The starting design is a 63-residue, three-helix minibinder that lays its first helix across a largely helical surface of DNA polymerase III subunit delta. All structures and effects on binding described here are computed predictions, and none has been measured.

Target sequence, which may be one domain of the protein: MSDVLNVLAGLRRPRLLIRAARLGMSDYSRDRTLPRLISAHASKRPEETVRYLLEAEAKAECGRRDGNAGYSPARHIEILIALMAEARLIPRGPTAV

Starting binder: PSEAEKERTVAQLLEVLRFILKQAAKGRSSDPRFVREMRDIYRAIENGDEDALVAFKKELNDD

Modelled complex:
Amino acid sequence: MSDVLNVLAGLRRPRLLIRAARLGMSDYSRDRTLPRLISAHASKRPEETVRYLLEAEAKAECGRRDGNAGYSPARHIEILIALMAEARLIPRGPTAV
Amino acid sequence: PSEAEKERTVAQLLEVLRFILKQAAKGRSSDPRFVREMRDIYRAIENGDEDALVAFKKELNDD
């Protein structure tokens, strides 16, 4: 089973951030967004892309919880958008169709 | 919380609200009640409404 999908399913983030991310998914462009967020890893498979996005999201979340002056909710929302969009591309394990 | 923490919290809440309202202006939301609520909250926080601030901050921290 994909361990990244289990990690993603267990994430607890404010409902407002998740709802904002859902609204922004219509604008998600893999070619445009991933280079800004994860640079050298942008062409990786969706599962590997999600691993790097989870690392980026964890750093942003620490900034939110710690009150870091550099925390950007807009950037955090963009990471969440990419996470949700890329996670949809990952196979769901042995149960087909 | 300090005055600096409160001001940072207000700025962060308004940034989220601006993002949501921008998506709504693009036609990305099909829920006009939600959009109206977000606009009303934005204006209330902008005008220093402490009750709106506390209520919306709770939503931002509600994991």
């Amino acid at each position: 089973m994909s361990d990244v999908l289990n990690v993603l399913a267990g994430l607890r983030r404010p409902r407002l951030l998740i709802r904002a991310a859902r609204l922004g998914m219509s604008d998600y462009s893999r070619d445009r967004t991933l280079p800004r967020l994860i640079s050298a890893h942008a062409s990786k498979r969706p599962e590997e892309t999600v691993r790097y996005l989870l690392e980026a999201e964890a750093k942003a979340e620490c900034g939110r919880r710690d009150g870091n002056a550099g925390y950007s909710p807009a950037r955090h929302i963009e990471i969440l958008i990419a996470l949700m969009a890329e996670a949809r591309l990952i196979p769901r394990g042995p149960t087909a169709v | 919380p300090s005055e600096a923490e409160k001001e940072r919290t207000v700025a962060q809440l308004l940034e989220v609200l601006r993002f949501i309202l921008k998506q709504a202006a693009k036609g990305r939301s099909s829920d006009p009640r939600f959009v109206r609520e977000m606009r009303d909250i934005y204006r209330a926080i902008e005008n220093g409404d402490e009750d709106a601030l506390v209520a919306f901050k709770k939503e931002l921290n509600d994991d």

Along helix 1, binder Arg8, Gln12 and Glu15 follow the target stretch from Gly67 to Ala74. Binder Val16, Phe19, Ile20 and Gln23 cover a nonpolar patch made of target Leu16, Ala20, Leu23, Gly24, Pro73 and Ile77. Binder Lys26 and Arg28 form salt bridges with target Asp27, while binder Asp31 and Phe34 meet target Arg19. From helix 3, Phe56 and Leu60 both rest on target Leu16.

The first mutant combines p.Ser29Trp with p.Phe56Asp and is predicted to bind far worse than the start. Originally, binder loop residue Ser29 grazes target Leu23 and Phe56 covers target Leu16. The mutant cannot be placed reliably, so its contacts are unknown. Putting a carboxylate beside a leucine is a plausible cost, but the bulky tryptophan could also contribute. The start remains the working design.

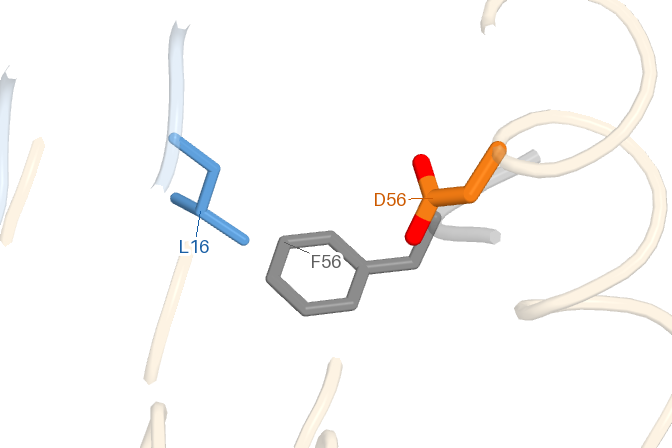
The p.Phe56Asp swap beside target Leu16, with the mutant laid onto the earlier pose, the old side chain in gray, the new one in orange and the target in blue. In every panel, a dashed line is a polar contact in that particular model; the text follows the consensus of the predictions, so the two can differ.

Pairing p.Lys22Arg with p.Asp63Gln is predicted to be helpful. Binder position 22, in helix 1, has no persistent target contact with either side chain. At the binder's C terminus, Asp63 brushes target Arg65, whereas Gln63 lightly meets target Arg12, Arg13, Pro14 and Arg15. Such faint contacts do not explain the gain, and neither swap can be credited alone. Both enter the working design.

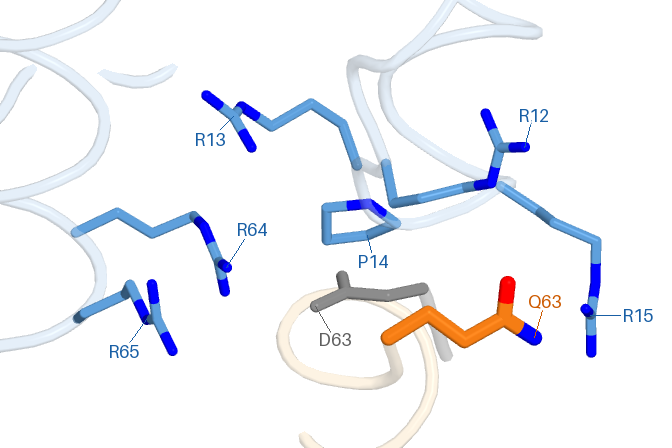
The p.Asp63Gln swap with target Arg12 through Arg15, Arg64 and Arg65.

With p.Glu15Met and p.Phe56Tyr, the binder is predicted to bind worse than the working design. Glu15 lies against target Ala74, and methionine keeps that contact while adding Pro73. Binder Tyr56, however, loses the hold that phenylalanine has on target Leu16. Its added hydroxyl may suit this nonpolar spot poorly, though removing the charge at position 15 could matter too. Neither swap is kept.

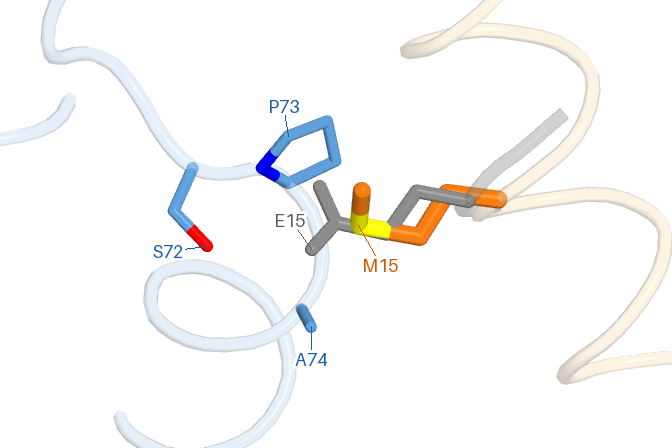
The p.Glu15Met swap next to target Ser72, Pro73 and Ala74.

The combination of p.Val16Ala and p.Lys26Tyr is predicted to be harmless, leaving binding about the same. The smaller binder Ala16 still reaches target Pro73 but lets go of Leu16, and Tyr26 leans on target Asp27 in place of the salt bridge. Binder Phe19 trades target Ala20 and Gly24 for Ala74 and Glu78, while Gln12 gains a hydrogen bond to the backbone of target Ala69. Gains may be offsetting losses, and the working design stays as it is.

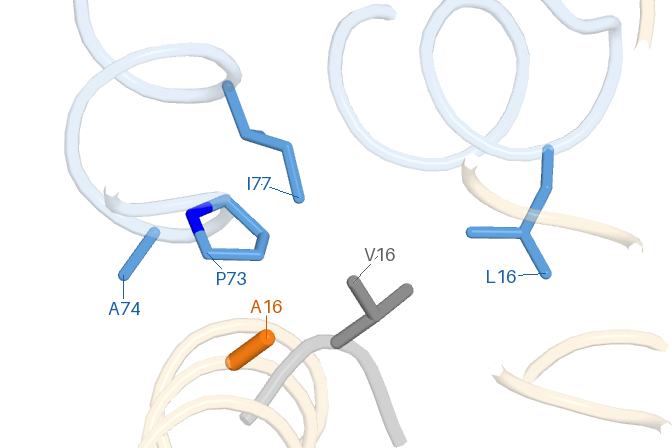
The p.Val16Ala swap among target Leu16, Pro73, Ala74 and Ile77.

A mutant carrying p.Arg28Asn and p.Glu59Val is predicted to bind about as well as the working design. In the binder loop, Arg28 contacts target Ser26 and pairs with Asp27, whereas Asn28 hydrogen bonds to Ser26. Binder position 59 only skims target Leu16 either way. Binder Glu15 also gains a hydrogen bond to the backbone of target Ala74, and Gln63 settles against target Arg13 and Pro14. The salt bridge appears replaceable in this setting, but the swaps are not carried forward.

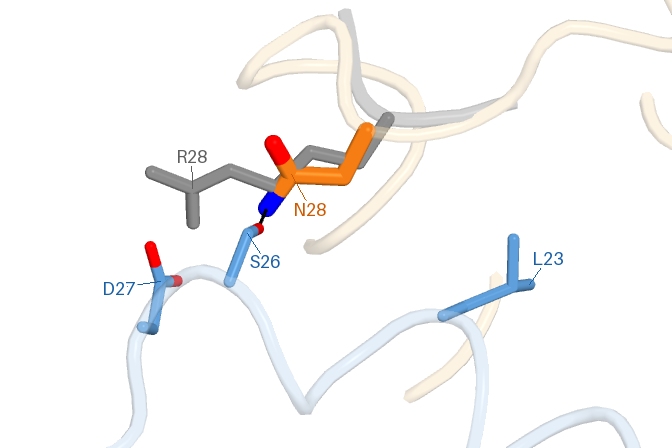
The p.Arg28Asn swap with target Leu23, Ser26 and Asp27.

On its own, p.Phe56Glu is predicted to be harmful. The helix 3 contact with target Leu16 disappears, and binder Arg8 and Gln12 lose their respective links to target Ala69 and Tyr71. This single swap ties the cost to position 56. A charged side chain that prefers water is probably a poor substitute for a ring that shields a leucine, and Phe56 stays.

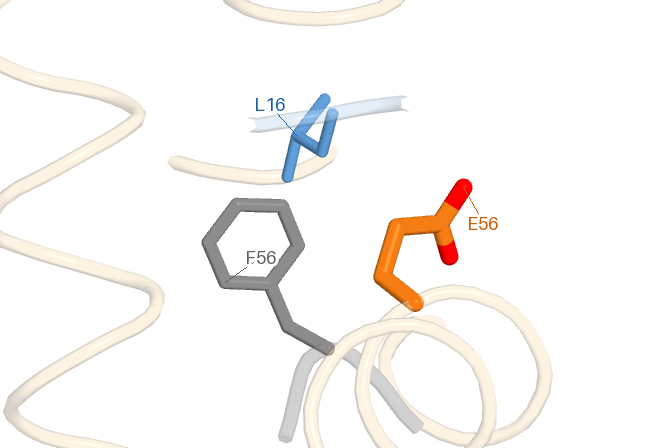
The p.Phe56Glu swap and target Leu16.

Making p.Phe19Leu together with p.Met38Leu is predicted to be very harmful. Binder Phe19 normally spans target Ala20, Gly24 and Ile77, while Met38 in helix 2 only just reaches target Leu16. No dependable binding arrangement emerges for the mutant, which is dropped. Alanine and glycine leave room on a helix surface that a broad ring may fill better than leucine, although an effect of position 38 on the binder's own packing cannot be excluded.

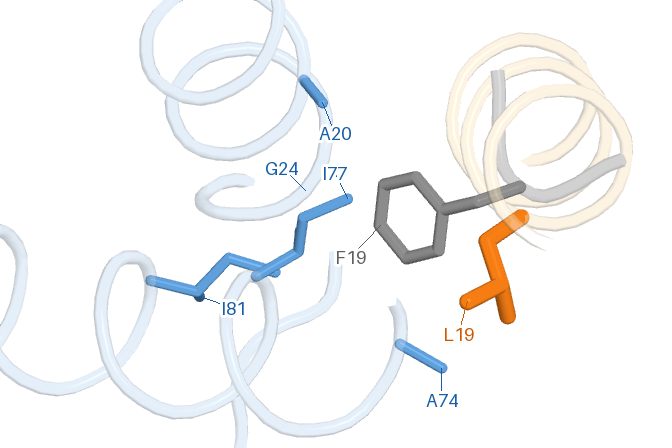
The p.Phe19Leu swap with target Ala20, Gly24, Ala74, Ile77 and Ile81.

The single mutant p.Ser29Asn is predicted to bind worse. Serine's marginal contact with target Leu23 is gone with asparagine. Elsewhere, binder Val16 loses target Leu16 while Phe19 picks up target Ile81. A polar amide has little to offer a leucine and might also alter the loop's shape, so either could be behind the result. The swap is left out.

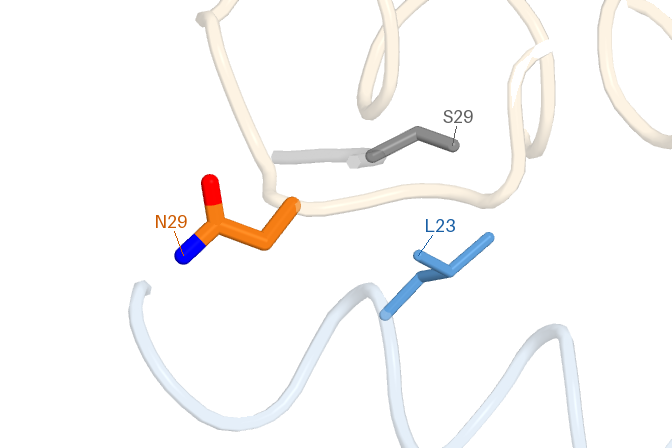
The p.Ser29Asn swap near target Leu23.

Introducing p.Gln12Arg and p.Gln63Asp gives a mutant predicted to bind much worse. Binder Gln12 hydrogen bonds to the backbone of target Tyr71 and sits against Pro73, and arginine keeps both while adding a bond to the Ala69 backbone. The restored binder Asp63 leaves the target's Arg12 to Arg15 stretch for salt bridges with Arg64 and Arg65, but also approaches the like charge of target Glu61. That repulsion, or the cost of confining an arginine, may count against it. The contacts do not readily explain so large a loss, and both swaps are discarded.

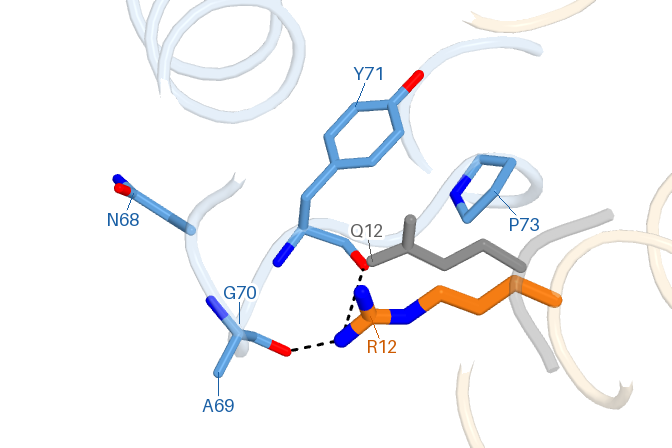
The p.Gln12Arg swap alongside target Asn68 through Tyr71 and Pro73.

Together, p.Val16Met and p.Ser29Tyr are predicted to be strongly harmful. Binder Met16 retains valine's contacts with target Leu16 and Pro73 and extends to Ile77, while Tyr29 finds no lasting partner. Binder Phe19 moves off target Ala20 and Gly24, and Gln23 loses target Leu23. The same Phe19 exchange occurs in the harmless Ala16 mutant, so crowding by methionine or the uncovering of target Leu23 seems a likelier cause. The working design is unchanged.

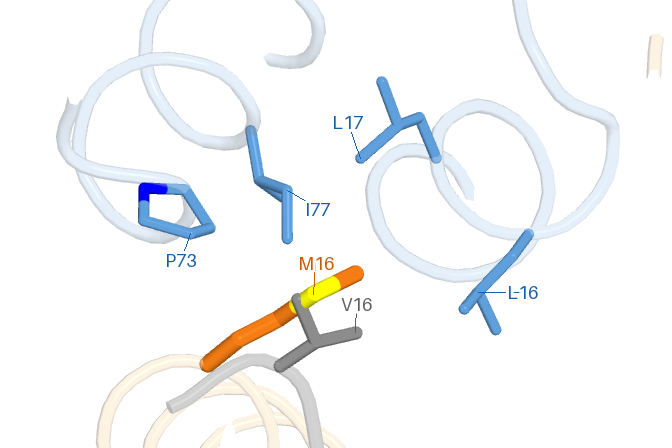
The p.Val16Met swap amid target Leu16, Leu17, Pro73 and Ile77.

The swap p.Arg8Met, early in helix 1, is predicted to be harmful. Arginine lies against target Ala69, but methionine joins target Pro14 and Leu16, and the binder shifts position. Binder Gln12 leaves target Tyr71 and Pro73 for Arg64, and Glu15 loses target Ala74. The greasy side chain may draw the helix toward another nonpolar patch at the expense of its existing contacts. Arg8 is retained.

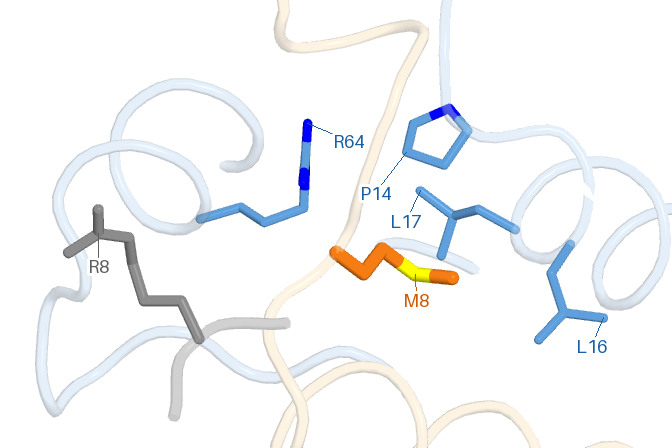
The p.Arg8Met swap with target Pro14, Leu16, Leu17 and Arg64, the old binder laid onto the new pose.

The mutant with p.Ser29Val and p.Glu59Ala is predicted to bind better. Binder Val29 sits against target Leu23, which serine only grazes, and Ala59 stays at the fringe of target Leu16. Binder Gln63 gains firmer contact with target Arg13 and Pro14, although Val16 loses target Leu16 and Asp31 loses its salt bridge to target Arg19. A compact hydrophobic group meeting a leucine is an appealing explanation, but its share cannot be separated from that of Ala59. Both swaps join the working design.

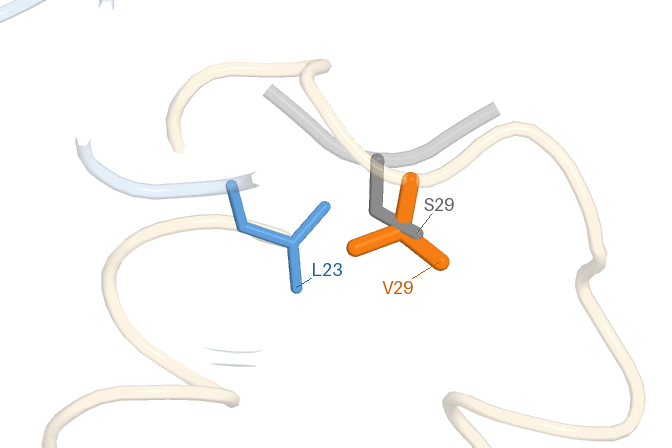
The p.Ser29Val swap near target Leu23.

Combining p.Arg8His with p.Ile20Arg is predicted to make binding far worse than in this updated working design. Beforehand, binder Arg8 meets target Ala69, and Ile20 nestles against target Leu16 and Ala20. Afterward the binder's placement is too uncertain to read contacts from. Burying a charge in the nonpolar patch is a likely penalty, with histidine possibly adding to it, and neither swap is adopted.

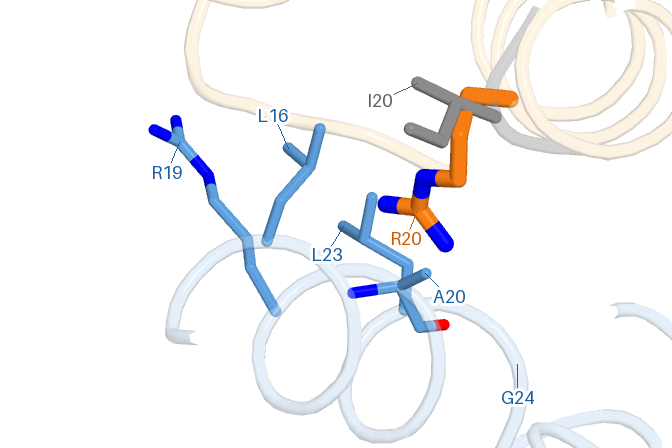
The p.Ile20Arg swap with target Leu16, Arg19, Ala20, Leu23 and Gly24, the mutant laid onto the earlier pose.

Trimming a helix 1 side chain with p.Gln23Ala is predicted to be harmful. Alanine still contacts target Leu23, as glutamine does, and binder Phe19 adds target Ile81, so the contact pattern offers no clear reason. The longer glutamine may simply cover more of the leucine. It stays in place.

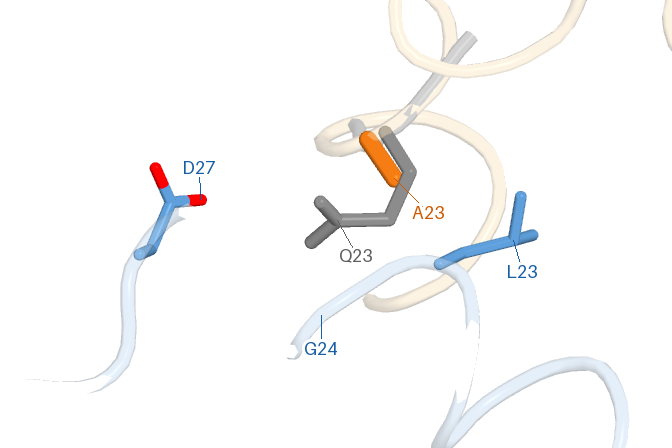
The p.Gln23Ala swap facing target Leu23, Gly24 and Asp27.

With p.Gln12Trp, the design is predicted to bind worse. Where glutamine bonds to the backbone of target Tyr71 and touches Pro73, tryptophan contacts target Pro14, Leu17, Arg64, Tyr71 and Pro73 and also hydrogen bonds to Tyr71. The binder moves, however, separating its Arg8, Glu15 and Val16 from target Ala69, Ala74 and Pro73 respectively. They find other partners, but accommodating the large ring seems to leave the helix less well seated overall. Gln12 is kept.

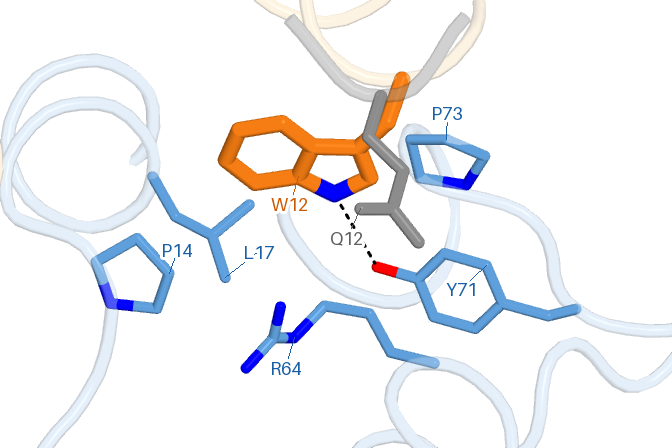
The p.Gln12Trp swap with target Pro14, Leu17, Arg64, Tyr71 and Pro73, the old binder laid onto the new pose.

One position along, p.Leu13Gln is predicted to be helpful. Neither side chain makes a sustained contact with the target. Binder Glu15 gains target Pro73 and Leu60 loses target Leu17, which hardly accounts for the improvement. An indirect effect on how helix 1 sits in the bundle is possible. Gln13 becomes part of the working design.

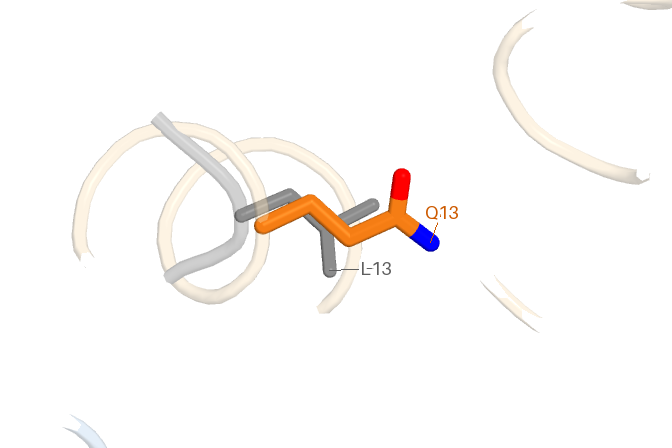
The p.Leu13Gln swap, with no target residue near enough to draw.

The pair p.Phe56His and p.Asn61Gln, both in helix 3, is predicted to be harmful. Histidine fails to maintain phenylalanine's contact with target Leu16. Binder position 61 exchanges a hydrogen bond to target Arg64 for a main-chain bond with target Arg15, and Gln12 loses its bond to the target Tyr71 backbone. The result fits the other polar replacements of Phe56, though Gln61 may share the blame. Neither is carried forward.

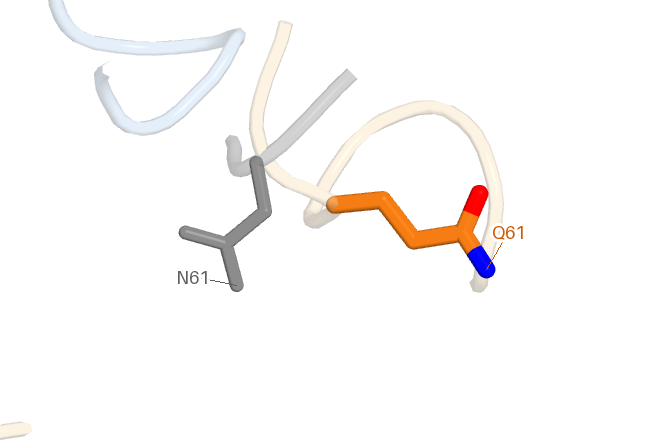
The p.Asn61Gln swap, with the old binder laid onto the new pose and no target residue near enough to draw.

A mutant bearing p.Arg8Leu and p.Glu15Ile is predicted to bind far worse. Binder position 8 leaves target Ala69 for Pro14, Leu16 and Leu17. Ile15 keeps target Pro73 but lacks glutamate's hydrogen bond to Ser72 and its contact with Ala74. The binder is displaced, and its Gln12 loses the target Tyr71 backbone bond. This resembles the Met8 mutant, suggesting again that a hydrophobic position 8 pulls the helix out of place, perhaps compounded by the lost polar contact at 15. The swaps are rejected.

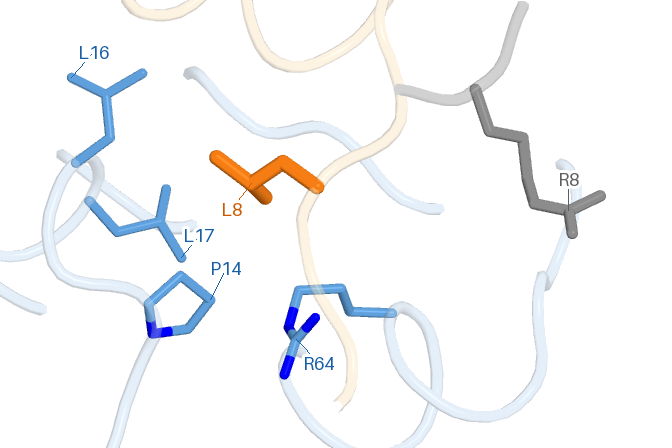
The p.Arg8Leu swap with target Pro14, Leu16, Leu17 and Arg64, the old binder laid onto the new pose.

The best design overall carries p.Leu13Gln, p.Lys22Arg, p.Ser29Val, p.Glu59Ala and p.Asp63Gln. It is predicted to bind far better than the start, with a confidently modelled interface. Its C-terminal end now engages the target, with binder Asn61 hydrogen bonded to target Arg64, Asp62 joined to target Arg15 by a salt bridge and a main-chain bond, and Gln63 lying along target Arg12 to Pro14.

Final binder: PSEAEKERTVAQQLEVLRFILRQAAKGRVSDPRFVREMRDIYRAIENGDEDALVAFKKALNDQ

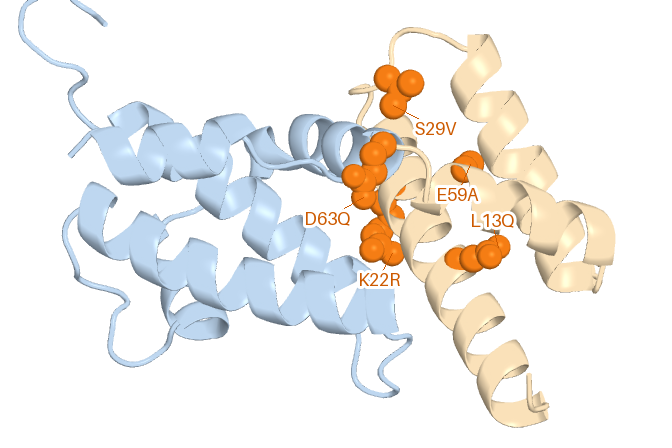
The final complex, with the target in pale blue, the binder in pale orange and the side chains that differ from the start as orange spheres.

For this target, the predictions favor hydrophobic cover over its Leu16, Ala20, Gly24 and Ile77, supplied by binder Phe19, Ile20 and Phe56. The case is firmest for Phe56, since every mutant with a more polar residue there is predicted to bind worse, while the evidence for the other two comes from paired swaps. Target Leu23 appears best served by binder Gln23 and a compact nonpolar residue such as valine at 29, rather than asparagine or a large aromatic.

Along target Ala69 to Ala74, the predictions favor keeping the binder's polar Arg8, Gln12 and Glu15. They argue against hydrophobic residues at 8 and tryptophan at 12, which make new contacts but shift the binder. Either salt bridge to target Asp27 seems negotiable when the other remains, and binder position 16 tolerates alanine in the pairing tried. The predicted gains come from mutants that leave the central contacts' side chains alone and change positions with little or no initial contact, ending with glutamine at 13 and 63, arginine at 22, valine at 29 and alanine at 59.